# Fitting a nanobody to a helical face of an LprI-like domain

A helical surface that exposes aromatic rings beside charged side chains poses a mixed problem: a binder has to cover the hydrophobic groups while accommodating their polar neighbours. The target here was a lysozyme inhibitor LprI-like N-terminal domain-containing protein from Paraburkholderia, and the binder was a nanobody. All structures and changes in binding were computed predictions, not measurements.

Target sequence: MLANCDANQMSLNFCAWRDRVVAEQKLQDVVEDKSAKFPSCKARLEKKIAGWKKRRDASCKKSAEVKYGGGSILPMEIAACQTAETDHMTKVVGSIRRCD

Starting nanobody: QVQLVESGGGLVQPGGSLRLSCAASGRDAGIISSYAMAWFRQAPGQGLEAVATISADGSDTYYADSVKGRFTISRDNSKNTLYLQMNSLRAEDTAVYYCAAFDEDYLGDEYWGQGTLVTVSS

Predicted starting complex, target first:
């Protein structure tokens, strides 16, 4: 972990971005595991994740803009929203038992 | 429009040194000087770990505790290139190293390289 996430707004933004990157890698790992276990699901799951990701990004941007307007805090808040949504989707994908 | 390409990975003995480079290319490669940049790594069977980051103008740097004092991040904006000097390498530094760039002030634009493998082994 980086040692100093609270030094200034720039380091806060980086650490929030890093957390989103890490969360996305975890989701990708679960998607790959499910695709390997249920190969017939692969294309459908990939399409579901791609569509969800677009909706996540739009929703997190709109929510952050409504809550904070503009300014230096906005990138951090968007990344934090994306992390939370991605953690939730990881649980959703992890609980899939068939391709429906 | 911007592609990041890492180089400089390889096999090295413990205690040795390597210098990684990450060059931006493409139609708009010069825009990378407006982005913060970072190195991430992923060891076999492990999650992605942030290693170091550097601000767009190079004035601020941050390091993971595991590499502080051994690794130095730097950039040359005239060459659109990011560097990682890795000294005093250890077996636990073995990983694929990824270069990344992200917009410090705004949404969503980010660029990633495909990675370069560093192996630290006797």
């Amino acid at each position: 972990m980086l040692a100093n996430c609270d030094a200034n707004q720039m380091s806060l933004n980086f650490c929030a971005w890093r957390d989103r990157v890490v969360a996305e890698q975890k989701l990708q790992d679960v998607v790959e595991d499910k695709s390997a276990k249920f190969p017939s699901c692969k294309a459908r799951l990939e399409k579901k994740i791609a569509g969800w990701k677009k909706r996540r990004d739009a929703s997190c941007k709109k929510s952050a803009e409504v809550k904070y307007g503009g300014g230096s805090i906005l990138p951090m808040e968007i990344a934090a929203c994306q992390t939370a949504e991605t953690d939730h989707m990881t649980k959703v994908v992890g609980s899939i038992r068939r391709c429906d | 429009q911007v592609q990041l390409v890492e180089s400089g990975g390889g096999l090295v003995q413990p205690g040795g040194s390597l210098r990684l480079s990450c060059a931006a290319s493409g139609r708009d490669a010069g825009i990378i000087s407006s982005y913060a940049m970072a190195w991430f790594r992923q060891a076999p069977g492990q999650g992605l770990e942030a290693v170091a980051t550097i601000s767009a103008d190079g004035s601020d740097t941050y390091y993971a505790d595991s590499v502080k004092g051994r690794f130095t991040i730097s950039r040359d904006n005239s060459k659109n290139t990011l560097y990682l000097q890795m000294n005093s390498l250890r077996a636990e530094d073995t990983a694929v190293y990824y270069c990344a760039a992200f917009d410090e002030d705004y949404l969503g634009d980010e660029y990633w390289g495909q990675g370069t493998l560093v192996t630290v082994s006797s």

Residues are numbered sequentially along each chain, not by an antibody scheme. At the start, binder Ala38, Ala50, Thr53 and Phe102 lay against target Phe14, while binder Phe40, Ala100, Phe102 and Trp112 surrounded target Trp17. Binder Glu110 made polar contacts with target Trp17 and Arg20. Each step changed the nanobody and was compared with the baseline, the best design up to that point.

## Step 1: Glu110 to Pro

With Glu110 to Pro in CDR3, the nanobody was predicted to bind worse. The glutamate had formed a hydrogen bond with target Trp17 and a salt bridge with target Arg20. Proline's side chain can make neither and also restricts the backbone, but the variant could not be placed reliably on the target, so the cause remained uncertain. The baseline stood.

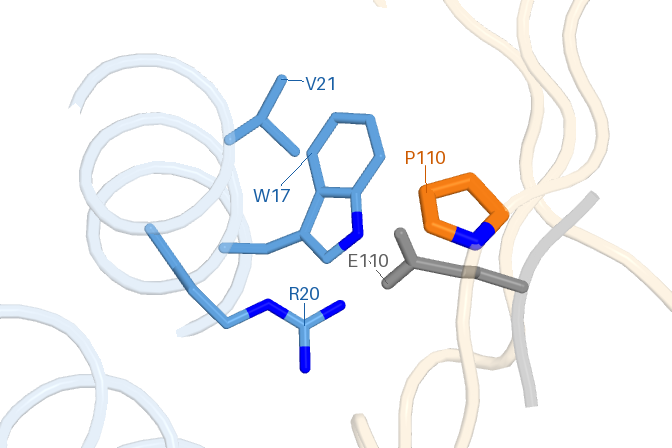
Glu110 to Pro, with the old side chain in gray, the new one in orange, and target Trp17, Arg20 and Val21 in blue. Each close-up shows one of several predicted models, with close polar atoms joined by dashes; the description keeps to bonds found in a majority of the models.

## Step 2: Glu110 to Asn

Glu110 to Asn made binding less likely, by the model, and was dropped. No dependable arrangement of the complex emerged. Asparagine is polar but shorter than glutamate and uncharged, which suggested that polarity alone was not enough beside target Trp17 and Arg20.

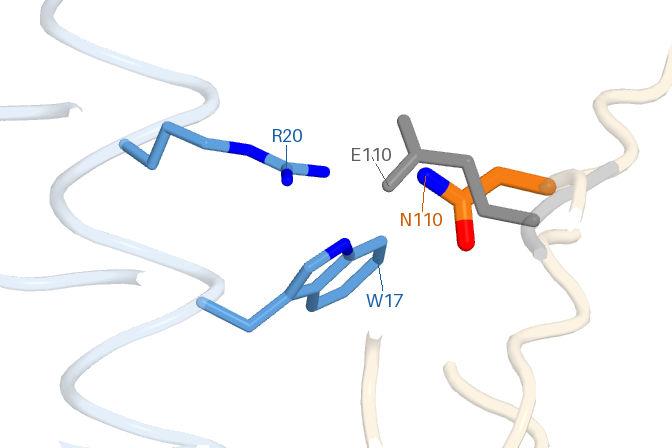
Glu110 to Asn beside target Trp17 and Arg20.

## Step 3: Thr53 to Trp

The CDR2 substitution Thr53 to Trp gave a design predicted to bind better. Threonine had touched only target Phe14, whereas tryptophan reached both Phe14 and Met10, probably covering more nonpolar surface with its broad ring. Elsewhere, binder Asp60 met target Met10 and binder Tyr62 met target Asn4, while binder Ala38 lost target Phe14. Trp53 entered the baseline.

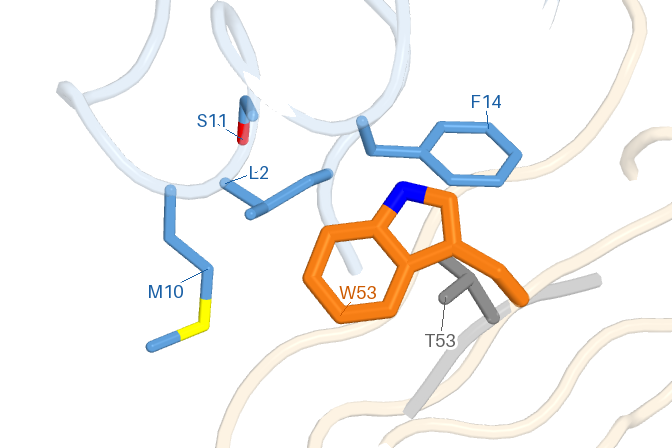
Thr53 to Trp among target Leu2, Met10, Ser11 and Phe14.

## Step 4: Tyr62 to Leu, Phe102 to Trp and Glu110 to Asp

Combining Tyr62 to Leu in CDR2 with Phe102 to Trp and Glu110 to Asp in CDR3 worsened predicted binding. In the baseline, Tyr62 had rested on target Asn4 and Phe14 and hydrogen-bonded to target Arg18, Phe102 had touched both target rings, and Glu110 had engaged target Trp17 and Arg20. The variant's position on the target was too uncertain to read new contacts, and no single substitution could be blamed. None was carried forward.

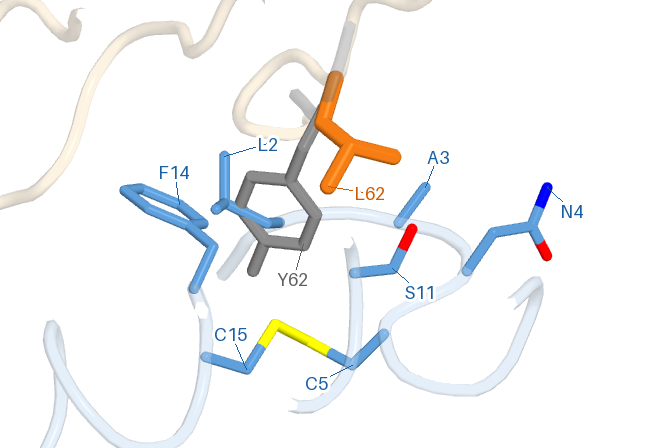
Tyr62 to Leu near target residues including Leu2, Asn4, Ser11 and Phe14.

## Step 5: Phe102 to Tyr

After Phe102 to Tyr, the nanobody was more likely to bind, by the model. Both side chains lay against target Phe14 and Trp17, so the aromatic packing was preserved. The added hydroxyl showed no hydrogen bond to the target, and the contacts did not explain the gain. Tyr102 was kept.

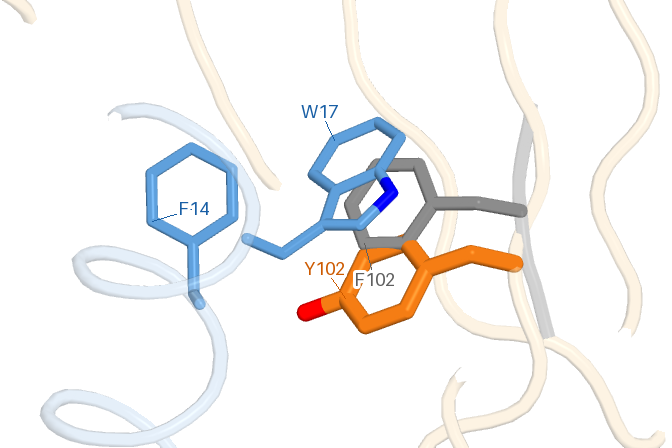
Phe102 to Tyr with target Phe14 and Trp17.

## Step 6: Tyr102 to Asp

The Tyr102 to Asp variant was predicted to bind far worse. Aspartate still touched target Trp17 but no longer reached Phe14, and binder Trp112 also lost target Trp17. New contacts from binder Ala38 to target Trp17 and binder Tyr106 to target Leu74 did not compensate. A small charged group in place of a ring probably sacrificed packing and was costly to shield from water. Tyrosine stayed.

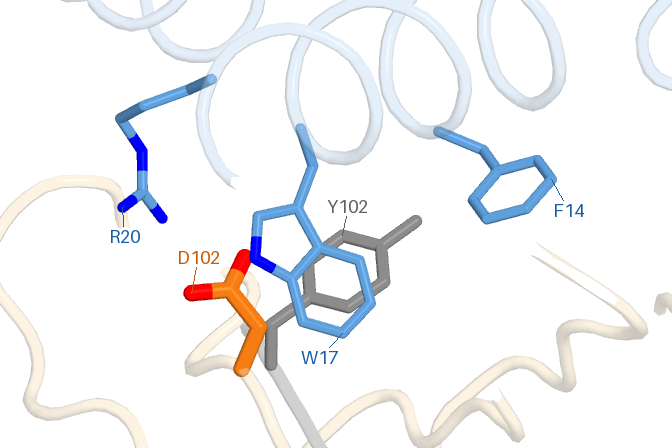
Tyr102 to Asp next to target Phe14, Trp17 and Arg20.

## Step 7: Tyr62 to Asn

Tyr62 to Asn left predicted binding about the same. In this baseline the tyrosine leaned on target Ser11, and asparagine instead hydrogen-bonded to the backbone of target Asn4. Exchanging a packing contact for a polar one appeared to be an even trade, and the baseline was unchanged.

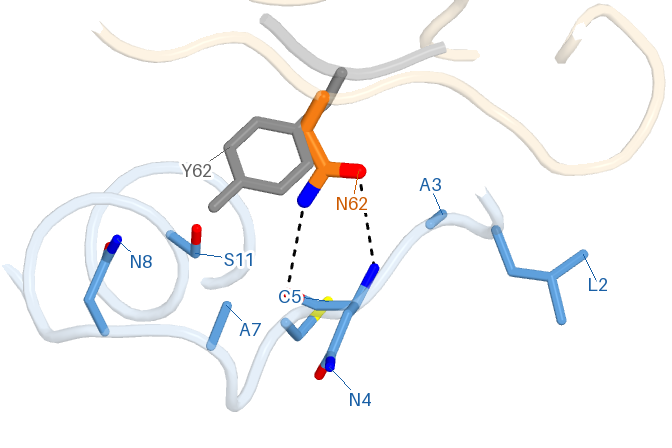
Tyr62 to Asn near target residues including Ala3, Asn4, Asn8 and Ser11.

## Step 8: Glu110 to Asp

On its own, Glu110 to Asp lowered the modelled likelihood of binding. Aspartate retained the hydrogen bond and packing with target Trp17, as well as the salt bridge to target Arg20. Meanwhile, binder Tyr62 left target Ser11 to touch target Phe14 and hydrogen-bond to Arg18. The shorter acid may have required the interface to shift, but its own contacts did not account for the loss. Glutamate was retained.

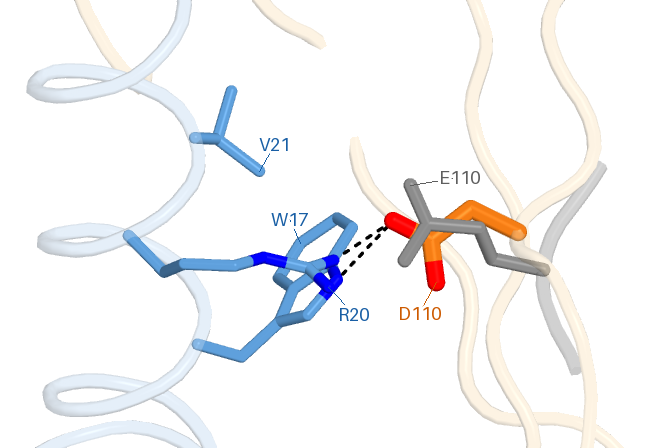
Glu110 to Asp alongside target Trp17, Arg20 and Val21.

## Step 9: Leu107 to Met

Predicted binding was essentially unchanged by Leu107 to Met in CDR3. Leucine had no consistent partner on the target in this baseline, and methionine only grazed target Glu65. Binder Tyr62 lost its contact with target Ser11. Swapping one loosely engaged hydrophobic side chain for another seemed to matter little, and leucine remained.

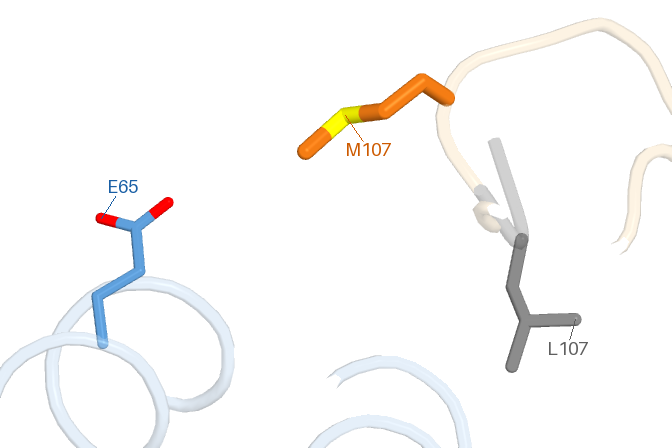
Leu107 to Met near target Glu65, with the old binder superimposed on the new pose.

## Step 10: Glu104 to Asp

With Glu104 to Asp in CDR3, the design was predicted to bind worse. Glutamate had packed against target Met10, while aspartate made only glancing contacts with target Met10, Asn13 and Pro75. The extra methylene of glutamate may have provided useful reach and nonpolar surface. Binder Ser55 gained target Met10, and binder Leu107 replaced Tyr106 against target Ile78. The substitution was discarded.

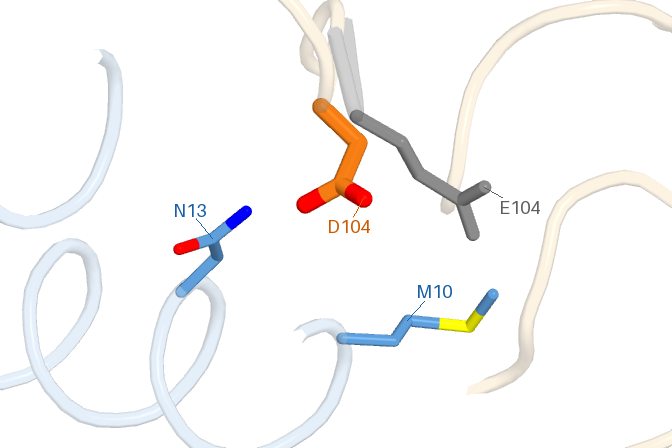
Glu104 to Asp beside target Met10 and Asn13.

## Step 11: Tyr62 to Asn, Tyr106 to Ser and Gly108 to Tyr

Together, Tyr62 to Asn, Tyr106 to Ser and Gly108 to Tyr made the nanobody more likely to bind, by the model. Position 62 again exchanged packing on target Ser11 for a hydrogen bond to the backbone of target Asn4. In CDR3, position 106 gave up target Ile78 and just brushed target Pro75. Tyr108 lightly touched target Lys61 and Ile78, where glycine had made no lasting contact.

Asn62 alone had been neutral, so the gain probably involved the CDR3 changes, perhaps through the shape of the loop, but no one substitution could be credited. All three joined the baseline.

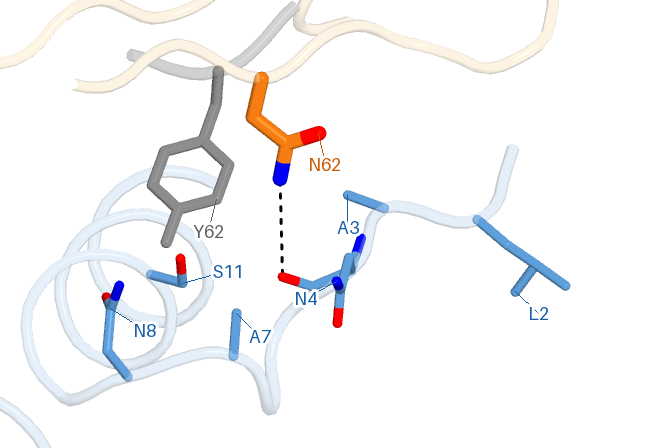
Tyr62 to Asn with target Leu2, Ala3, Asn4, Ala7, Asn8 and Ser11.

## Step 12: Ala36 to Gly

Ala36 to Gly in CDR1 improved predicted binding and was carried forward. Neither residue made a persistent contact with the target, although binder Ala50 gained one with target Leu2. Removing a methyl group may have let neighbouring residues settle differently, but the contacts offered no direct explanation.

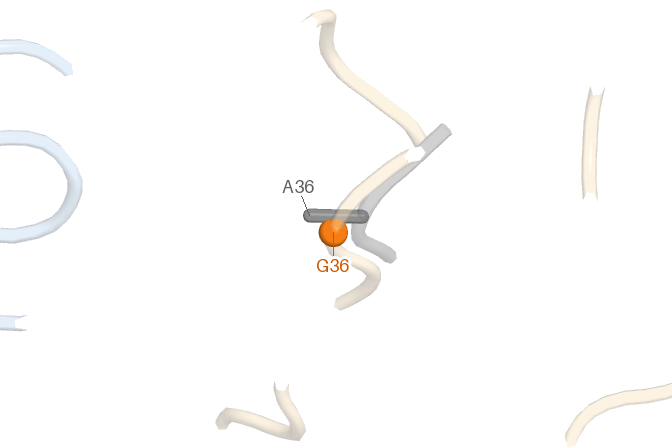
Ala36 to Gly, with no target residue close enough to be drawn.

## Step 13: Glu110 to Asp

On this baseline, Glu110 to Asp made no clear difference to predicted binding. Aspartate kept the hydrogen bond and packing with target Trp17 but lost the salt bridge to target Arg20, and binder Leu107 came off target Trp17. In step 8 the same substitution had kept the salt bridge and fared worse, so that interaction alone did not track the outcome, and the surrounding sequence seemed to matter. Glu110 stayed.

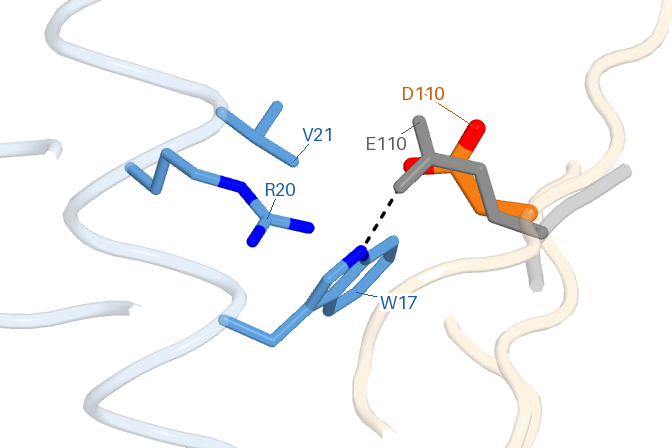
Glu110 to Asp with target Trp17, Arg20 and Val21.

## Step 14: Asp60 to Asn

The CDR2 variant Asp60 to Asn was about as likely to bind as the baseline, by the model. Aspartate had only skimmed target Asn8 and Met10, whereas asparagine hydrogen-bonded to Asn8, and binder Trp53 added target Ser11. A hydrogen bond at the edge of an interface often just replaces one to water, which may explain the lack of benefit. The substitution was not adopted.

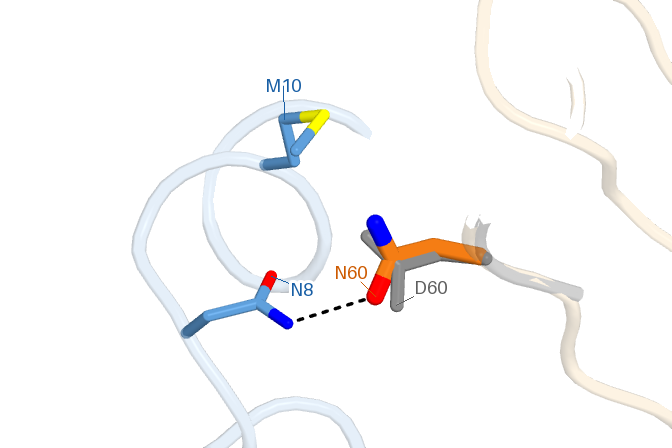
Asp60 to Asn near target Asn8 and Met10.

## Step 15: Glu110 to Leu

Glu110 to Leu produced a nanobody predicted to bind worse. Leucine held none of glutamate's contacts with target Trp17 and Arg20, and binder Trp112 also lost target Trp17. A new backbone hydrogen bond between binder Tyr63 and target Ala3 did not make up the difference. Despite the neighbouring indole, this position appeared to suit a carboxylate better than a hydrocarbon, and the baseline stood.

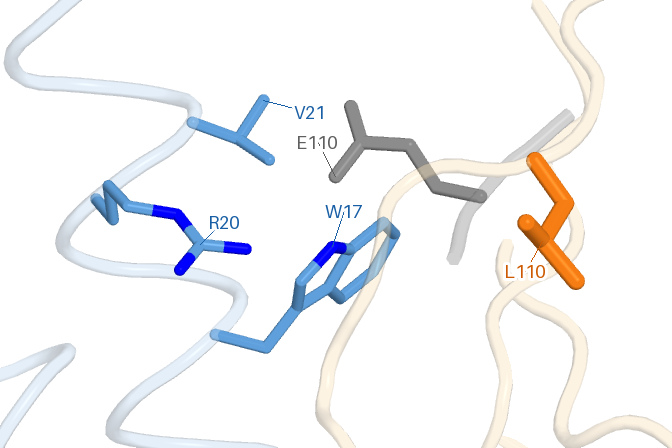
Glu110 to Leu next to target Trp17, Arg20 and Val21.

## Step 16: Trp53 to Thr

Trp53 to Thr, which restored the starting residue, made binding less likely, by the model. Threonine kept target Phe14 but lost target Met10. This mirrored step 3 in a different sequence background and supported the inference that a side chain spanning both was useful. Tryptophan was retained.

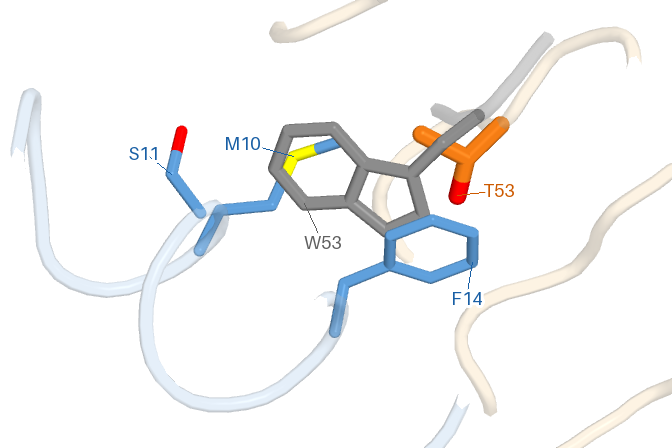
Trp53 to Thr among target Met10, Ser11 and Phe14.

## Step 17: Leu107 to Tyr

Predicted binding worsened with Leu107 to Tyr. By this stage, leucine was nestled against target Asn13, Trp17 and Pro75, and tyrosine lay instead on target Leu74 and Ile78. Binder Glu104 lost a backbone hydrogen bond to target Asn13, and binder Ala50 lost target Leu2, although binder Asn62, Tyr63 and Tyr108 gained contacts with target Asn4, Ala3 and Lys61, respectively. The larger ring may not have fitted the space that leucine occupied. It was not kept.

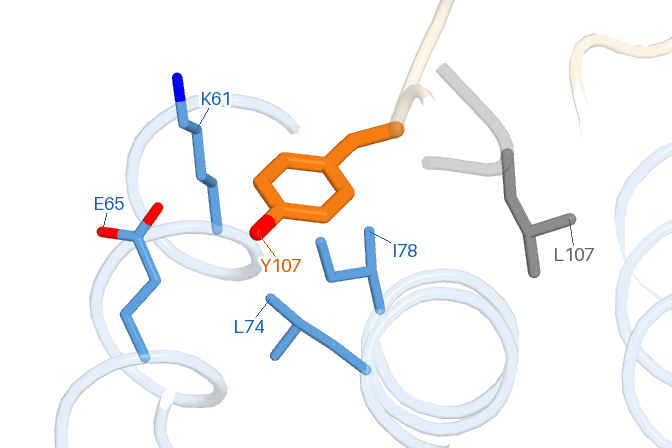
Leu107 to Tyr near target Lys61, Glu65, Leu74 and Ile78, with the old binder superimposed on the new pose.

## The resulting design

The best design was the baseline set in step 12, carrying Ala36 to Gly, Thr53 to Trp, Tyr62 to Asn, Phe102 to Tyr, Tyr106 to Ser and Gly108 to Tyr. It was predicted to bind far better than the starting nanobody, although confidence in its modelled interface was only moderate.

Final nanobody: QVQLVESGGGLVQPGGSLRLSCAASGRDAGIISSYGMAWFRQAPGQGLEAVAWISADGSDTNYADSVKGRFTISRDNSKNTLYLQMNSLRAEDTAVYYCAAYDEDSLYDEYWGQGTLVTVSS

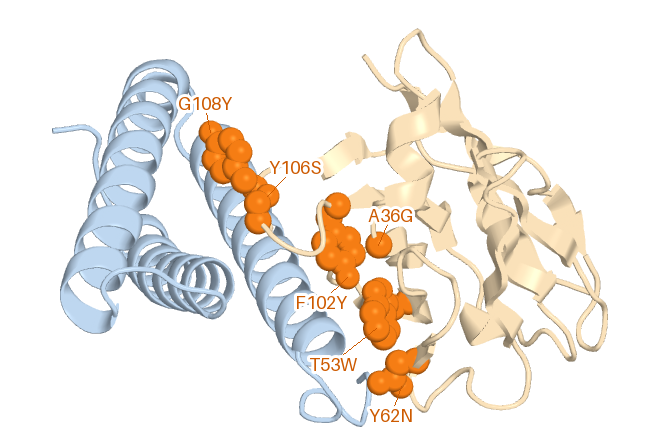
The whole final complex, with the target in pale blue, the binder in pale orange and the side chains that differ from the start as orange spheres.

## What this target wants from a binder

The predictions favored broad nonpolar coverage of target Met10, Phe14 and Trp17. On the binder, that meant tryptophan at 53 spanning the first two, and an aromatic ring at 102, preferably tyrosine, spanning the last two. Framework Phe40 and Trp112, which were never varied, covered target Trp17 and Val21.

Beside this patch, the predictions favored an acid at binder position 110, hydrogen-bonded to target Trp17 and close to target Arg20, with glutamate more dependable than aspartate. They also preferred the longer acid at binder position 104, and leucine over tyrosine at 107. Binder Gly36 helped without a steady contact of its own, and Asn62, Ser106 and Tyr108 were supported only as a group. New hydrogen bonds from binder position 60 or 62 alone brought no predicted gain.

The clearest thing to avoid was aspartate in place of the ring at binder position 102. Proline, asparagine or leucine at 110, threonine at 53, aspartate at 104 and tyrosine at 107 were also predicted to bind worse.